# Fitting a nanobody to a tryptophan among arginines

How do you grip a surface where greasy and charged side chains sit side by side? This site, on a virulence factor domain-containing protein from Actinomycetota, combines strands bearing tryptophan, isoleucine and arginines with a helical stretch of alanine and valine. A binder must cover nonpolar surface without stranding charges away from water.

The target sequence: MSRRRTAELVVIWWRDIPAQVNAQLGRERHQIVLPERFQRAIDRAKRKAGITTAAADVAQWRRRSRPLTGDPAEAAAGEARRLEELYDRSRLARIAANGGHDPAGAESPHDTAPAASSPTPPSPEEIP

The starting nanobody, numbered sequentially rather than by an antibody scheme: QVQLVESGGGLVQPGGSLRLSCAASGFTSDFFAMGWFRQDPGKEREFVAALLSFNGKTAYADSVKGRFTISRDNAKNTLYLQMNNPKPEDTAVYYCARNDGMGGALEPEGYDYWGQGTQVTVSS

Structure prediction before any mutation:
């Protein structure tokens, strides 16, 4: 009884920080671990957020997927490049300093004017 | 044709030990969560332990922490649950589960693949 989604692109996240891209089509699978700066940002975010137990950490990992079109290897590489461009060092530093939450999303992140006051962190979004 | 097969269940004395095994076959993803859950008849499945493949991180239910250990033999593609100092309340059917993503590793709803279960009975 196979319920496998065999044509999808999957990004693995720790809160709002991406870690890995997987693409699969049938039995063909391609995995790209993002550059080390992403893992370092995750580690900093954990320290900032006070995530000190294994259960609290394990609970933060999330999966986002979308339908895969075209060649799986090319799709994975393209998504990895897209994420590397979107999450430059400045953006990763801001997300890590905010405990792994990205309140600005992809549209207006900047580091020149820190958010004033005590914003209510938005809930993390899962994109269907 | 993926498959999870549990073994190692049975009767154990309080204070003894028992090791459950879960042989996984047909899976090709390097990025997964596996877990152990347990269930009494008529009740919901209860989280026992989980393991994330890519970094080896583990989590335990408070009721078993310090007594049970989850581990994996990558060469044999086998997940284990070492049950030390079992108590009568640990009596249940134990299920191995796998999720090729990682979200919801502490929840039964986060798992797509399940074994058939193995009975563990802790005598008094």
């Amino acid at each position: 009884m196979s319920r496998r989604r065999t044509a999808e692109l999957v990004v693995i996240w720790w809160r709002d920080i991406p870690a890995q891209v997987n693409a699969q089509l049938g039995r063909e699978r391609h995995q790209i671990v993002l550059p080390e700066r992403f893992q370092r940002a995750i580690d900093r975010a954990k320290r900032k957020a006070g995530i000190t137990t294994a259960a609290a950490d394990v609970a933060q990992w999330r999966r986002r997927s979308r339908p895969l079109t075209g060649d799986p290897a090319e799709a994975a590489a393209g998504e990895a490049r897209r994420l590397e461009e979107l999450y430059d060092r400045s953006r990763l530093a801001r997300i890590a300093a905010n405990g792994g939450h990205d309140p600005a999303g992809a549209e207006s992140p900047h580091d020149t004017a820190p958010a004033a006051s005590s914003p209510t962190p938005p809930s993390p979004e899962e994109i269907p | 044709q993926v498959q999870l097969v549990e073994s190692g269940g049975g009767l154990v004395q309080p204070g003894g030990s028992l090791r459950l095994s879960c042989a996984a076959s047909g899976f090709t993803s390097d990025f997964f969560a596996m877990g152990w859950f347990r269930q009494d008849p008529g009740k919901e499945r209860e989280f026992v332990a989980a393991l994330l493949s890519f970094n080896g991180k583990t989590a335990y239910a408070d009721s078993v922490k310090g007594r049970f250990t989850i581990s994996r033999d990558n060469a044999k593609n086998t997940l284990y649950l070492q049950m030390n100092n079992p108590k009568p309340e640990d009596t249940a059917v134990y299920y191995c589960a796998r999720n090729d993503g990682m979200g919801g590793a502490l929840e039964p709803e986060g798992y797509d693949y399940w074994g058939q279960g193995t009975q563990v009975t802790v005598s008094s």

All structures and effects here are computational predictions, evaluated at the binding interface rather than measured. Each variant is compared with the template, the best design up to that point.

At the outset, the binder's L52, F54 and M102 gather around target W61, while its F31 rests on target I12 and Q20. Binder A59 and L106 meet the helical stretch.

## The strand face around W61

With N55W, in CDR2, predicted binding is weaker. The original asparagine only grazes target W61, and the tryptophan variant cannot be placed reliably. A large ring may not fit at this edge, though no dependable structure shows why.

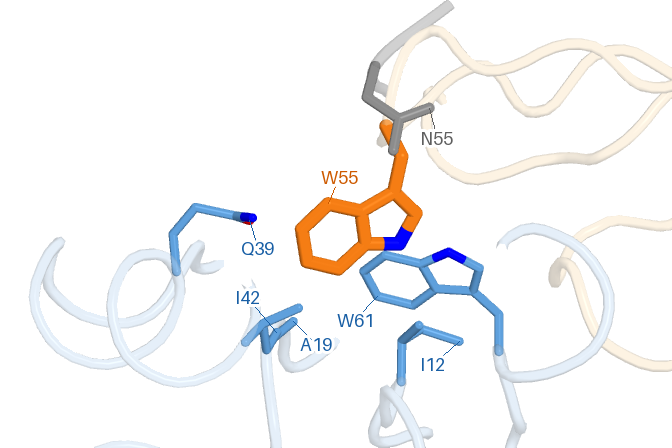
N55W laid onto the earlier pose near target I12, Q39 and W61, with the old side chain gray, the new one orange and target residues blue. Here and below, any dashes link polar atoms that lie close in one sampled model; the text follows the consensus of the predictions, so the two can differ.

Next door, F54V ranks lower. Phenylalanine lies against target W61, whereas valine leaves the docking uncertain. Valine is hydrophobic too, but probably lacks the reach and flat face to cover a tryptophan.

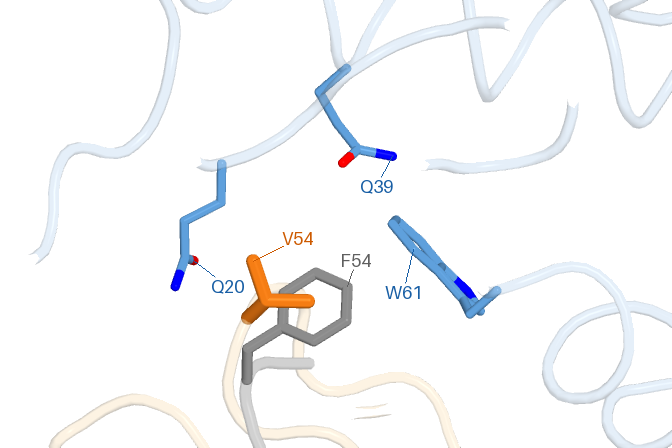
F54V with target Q20, Q39 and W61.

F31Y, in CDR1, makes predicted binding much stronger. The ring trades target I12 and Q20 for V10, N22 and R63, and forms a hydrogen bond to N22. Binder M102 also gains contact with target R62. Tyrosine plausibly suits this partly polar patch by pairing a ring with a hydroxyl. This variant becomes the template.

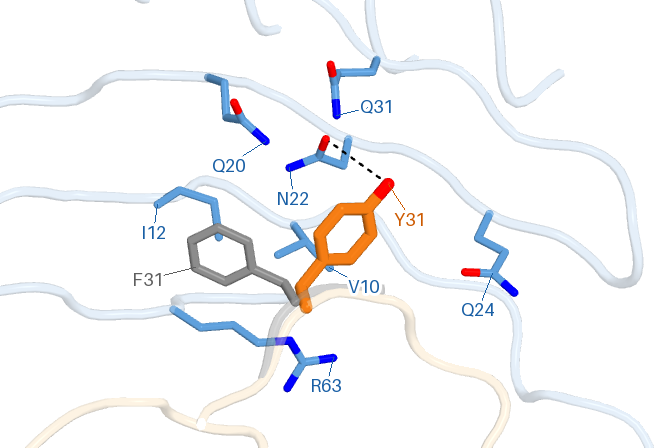
F31Y, with the old binder laid onto the new pose, among target V10, I12, Q20, N22 and R63.

F54Q is a far poorer predicted binder. In the new template, F54 spans target I12, Q20 and W61, but with glutamine no trustworthy complex emerges. A flexible amide seems a poor replacement for a ring on this largely nonpolar patch.

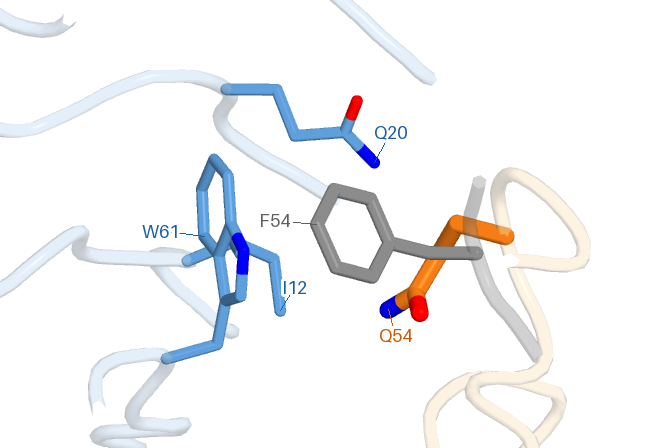
F54Q laid onto the earlier pose beside target I12, Q20 and W61.

## The helical patch and CDR3

The CDR2 substitution A59M sharply reduces predicted binding. The binder's alanine nestles against target A55 and V58, and the methionine variant finds no convincing placement. The surfaces probably approach too closely here for a long side chain.

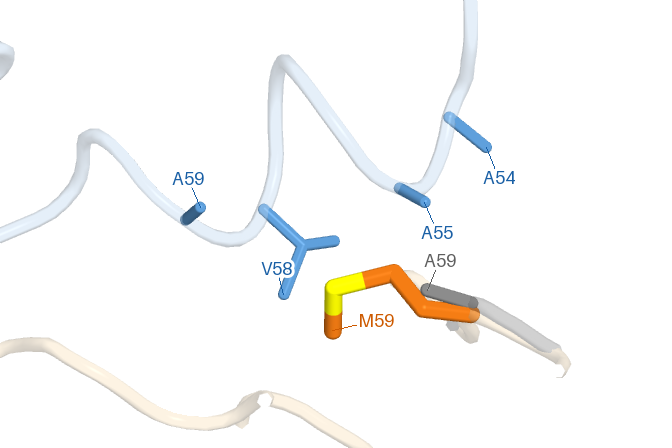
A59M laid onto the earlier pose against target A54, A55, V58 and A59.

M102Y, in CDR3, underperforms badly in silico. Methionine touches target I12, R62 and R63, while tyrosine leaves the binding mode unresolved. A pliable chain may fit among these residues in a way that a rigid ring cannot.

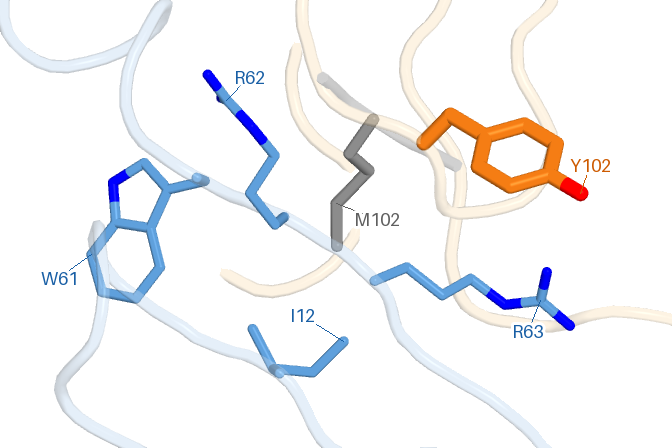
M102Y laid onto the earlier pose near target I12, W61, R62 and R63.

G110A, also in CDR3, ranks far higher and is carried forward. Neither residue makes a consistent contact with the target. Elsewhere, however, the backbone of binder D30 gains a hydrogen bond to target Q24, and binder M102 gains contact with W61. Alanine allows fewer backbone conformations than glycine, so it may steady the loop, though the contacts alone do not establish this.

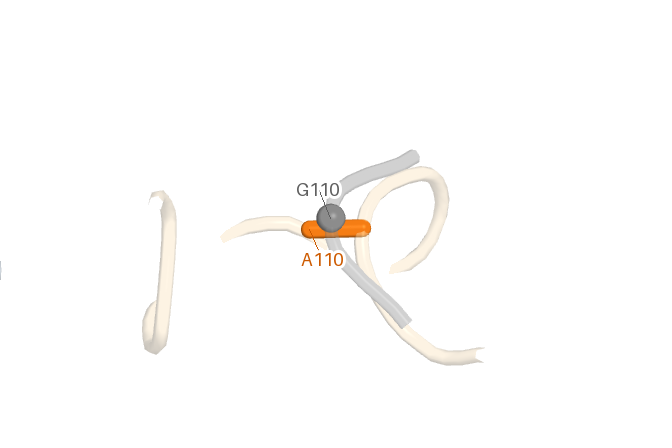
G110A, with no target residue close enough to be drawn.

Predicted binding is much weaker with L106F. Both leucine and phenylalanine cover target A55 and A59, so the local change looks harmless. Farther away, the binder loses backbone hydrogen bonds from D30 to target Q24 and from Y31 to target R63, along with the contact between M102 and target W61. The ring may fit the helix at the expense of the strands.

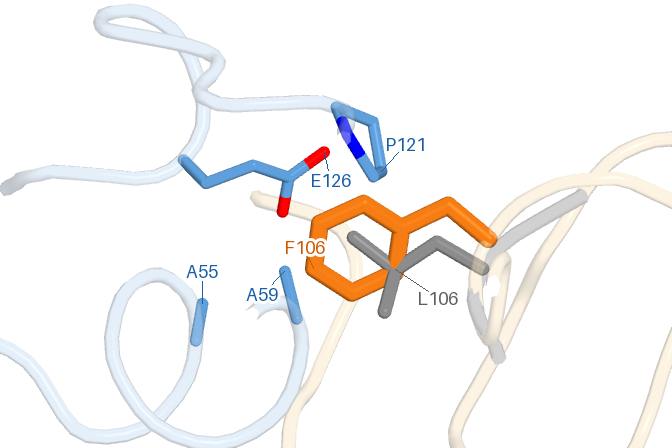
L106F, with the old binder laid onto the new pose, near target A55, A59, P121 and E126.

## The W61–R63 strand and the neighboring helix

F32L, in CDR1, is a better predicted binder and becomes the template. Phenylalanine has no persistent target contact, but leucine lies along target W61, R62 and R63. The smaller, branched side chain may settle more easily against the tryptophan and the nonpolar stems of the arginines.

The pose shifts, and some contacts are given up. Binder T28 loses its backbone hydrogen bond to target Q24, S29 its hydrogen bond to target R63, and D30 its packing against target R29. A design can rank higher even while shedding hydrogen bonds.

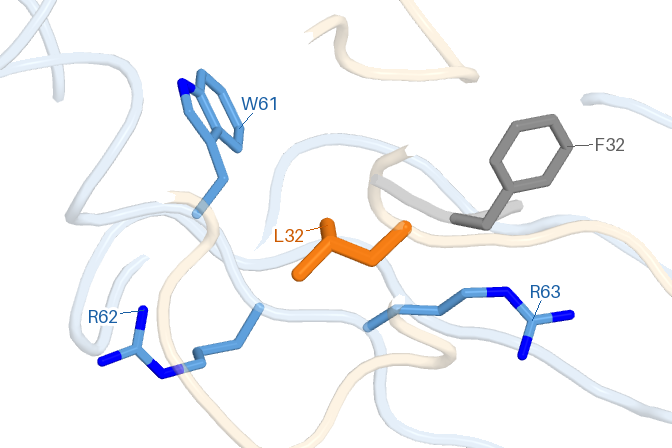
F32L alongside target W61, R62 and R63.

L106M ranks lower. Leucine reaches both A55 and A59 on the target, while methionine keeps only A55. Taken with the phenylalanine result, this suggests that leucine's compact, branched shape matters beyond hydrophobicity alone.

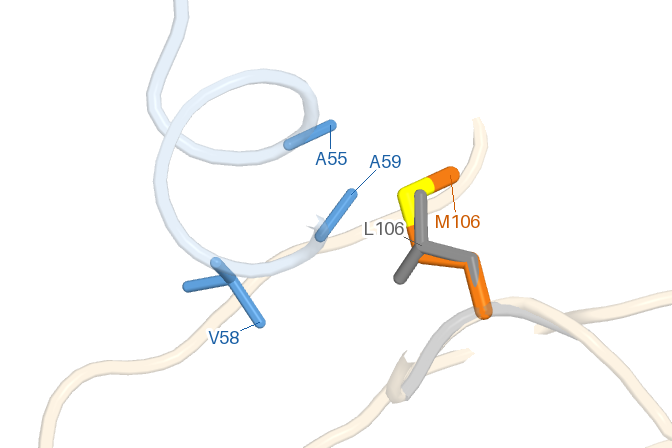
L106M facing target A55, V58 and A59.

## The rim near R62 and R63

D100A, in CDR3, leaves predicted binding essentially unchanged, so the template stays. Aspartate and alanine both merely brush target R63. An acid near an arginine can look important, but this one appears to contribute little.

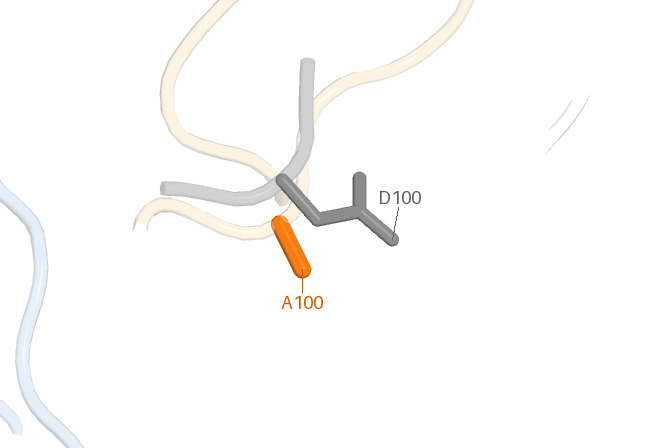
D100A, with no target residue near enough to be shown.

Farther along the loop, G104L greatly reduces predicted binding. Glycine skims target A59 and R62. With leucine the pose moves, and only a marginal contact with A59 remains. The added bulk finds no real packing and may disturb a backbone shape that glycine permits.

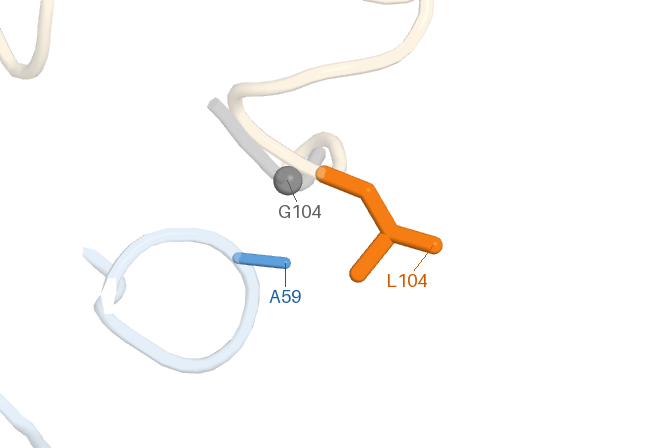
G104L, with the old binder laid onto the new pose, beside target A59.

D100E ranks about level with the template and is not adopted. Despite its longer reach, glutamate stays at the fringe of target R63, as aspartate does. Neither removing nor extending the charge makes much difference.

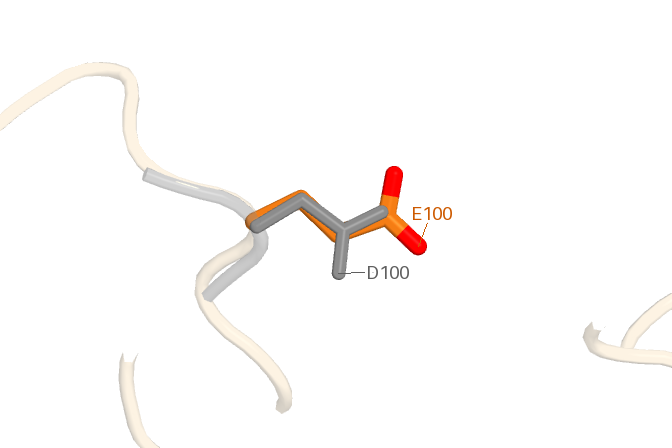
D100E, with no target residue within drawing range.

With the reversion Y31F, predicted binding holds roughly steady, and the template keeps tyrosine. Since the shift that accompanies F32L, position 31 only grazes target R63, and phenylalanine does the same. The hydroxyl that mattered so much earlier seems dispensable here, showing how a substitution's value can depend on the pose.

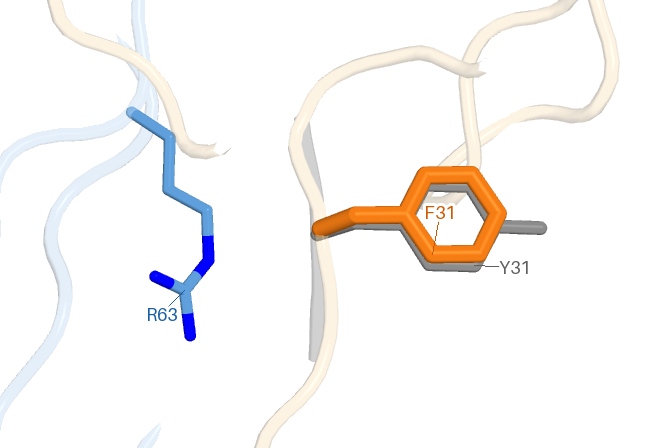
Y31F next to target R63.

G104W underperforms in silico. Where glycine makes only glancing contacts, tryptophan meets target R15, Q60 to R62 and D111 to P114, with a hydrogen bond to the T112 backbone. The pose shifts, bringing the binder's framework R45 against target P121. Binder A105 also gains contact with target V58 and a backbone-to-backbone hydrogen bond with W61.

These gains do not explain the lower rank. Many involve the target's proline-rich tail, which is probably flexible and may offer little dependable grip. As with leucine, bulk at 104 comes with a displaced pose.

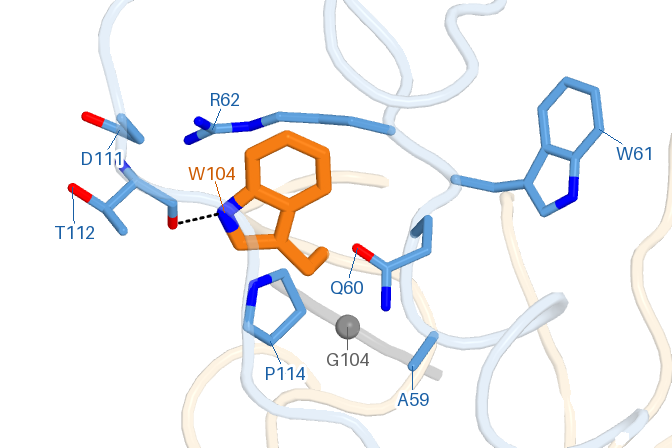
G104W, with the old binder laid onto the new pose, among target Q60, W61, R62, D111, T112 and P114.

G101W, in the same loop, is a much poorer predicted binder. Glycine sits lightly by target R62 and R63. Tryptophan presses against R63 and S65, and its backbone hydrogen-bonds to that of R63. Binder G104 gains a similar bond to target A59. The pose again moves, and the new contacts, which alone cannot account for the drop, may come at the cost of a better overall fit.

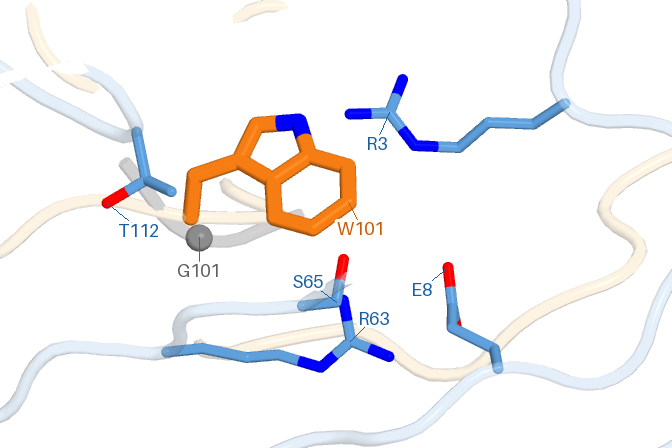
G101W near target R3, E8, R63, S65 and T112.

## The I12 and W61 patch

For F54L, predicted binding is weaker. Leucine keeps phenylalanine's contacts with target I12 and W61 and adds Q20, so lost neighbors are not the explanation. Valine, glutamine and leucine all fall short here, which suggests that a broad aromatic face suits this patch.

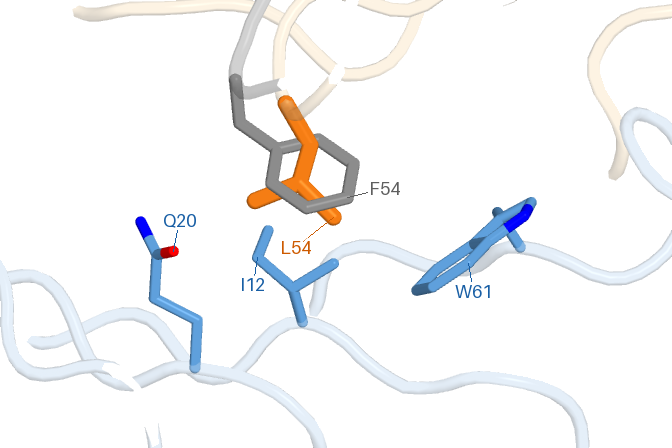
F54L with target I12, Q20 and W61.

## The assembled interface

The best design is F31Y/F32L/G110A, which ranks far above the starting nanobody and has a confidently predicted interface.

Its sequence: QVQLVESGGGLVQPGGSLRLSCAASGFTSDYLAMGWFRQDPGKEREFVAALLSFNGKTAYADSVKGRFTISRDNAKNTLYLQMNNPKPEDTAVYYCARNDGMGGALEPEAYDYWGQGTQVTVSS

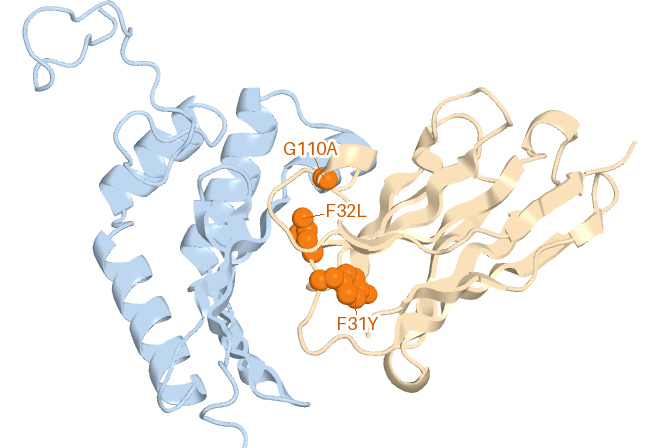
The whole final complex, with the target pale blue, the binder pale orange and the side chains that differ from the start as orange spheres.

## What this target wants

The predictions favor a hydrophobic grip centered on target W61. Binder L32 follows the W61–R63 strand, L52 bridges V58 and W61, and F54 covers I12 and W61. Leucine is preferred to phenylalanine at 32, while the reverse holds at 54. Against the target's helix, the models favor a small alanine at binder position 59 and a branched leucine at 106.

Salt bridges join binder D30 to target R29 and binder K57 to target D57, although that lysine also lies near the like-charged target K46. Neither pairing is tested by substitution.

Within CDR3, the predictions favor alanine at 110, possibly for loop shape, glycine at 101 and 104, and methionine over tyrosine at 102. In the final pose, position 31 accepts either tyrosine or phenylalanine, and position 100 accepts alanine or either acid. The changes to avoid are added bulk at binder positions 55, 59, 101 and 104, loss of the ring at 54, and phenylalanine or methionine at 106, even when they appear to preserve or add contacts.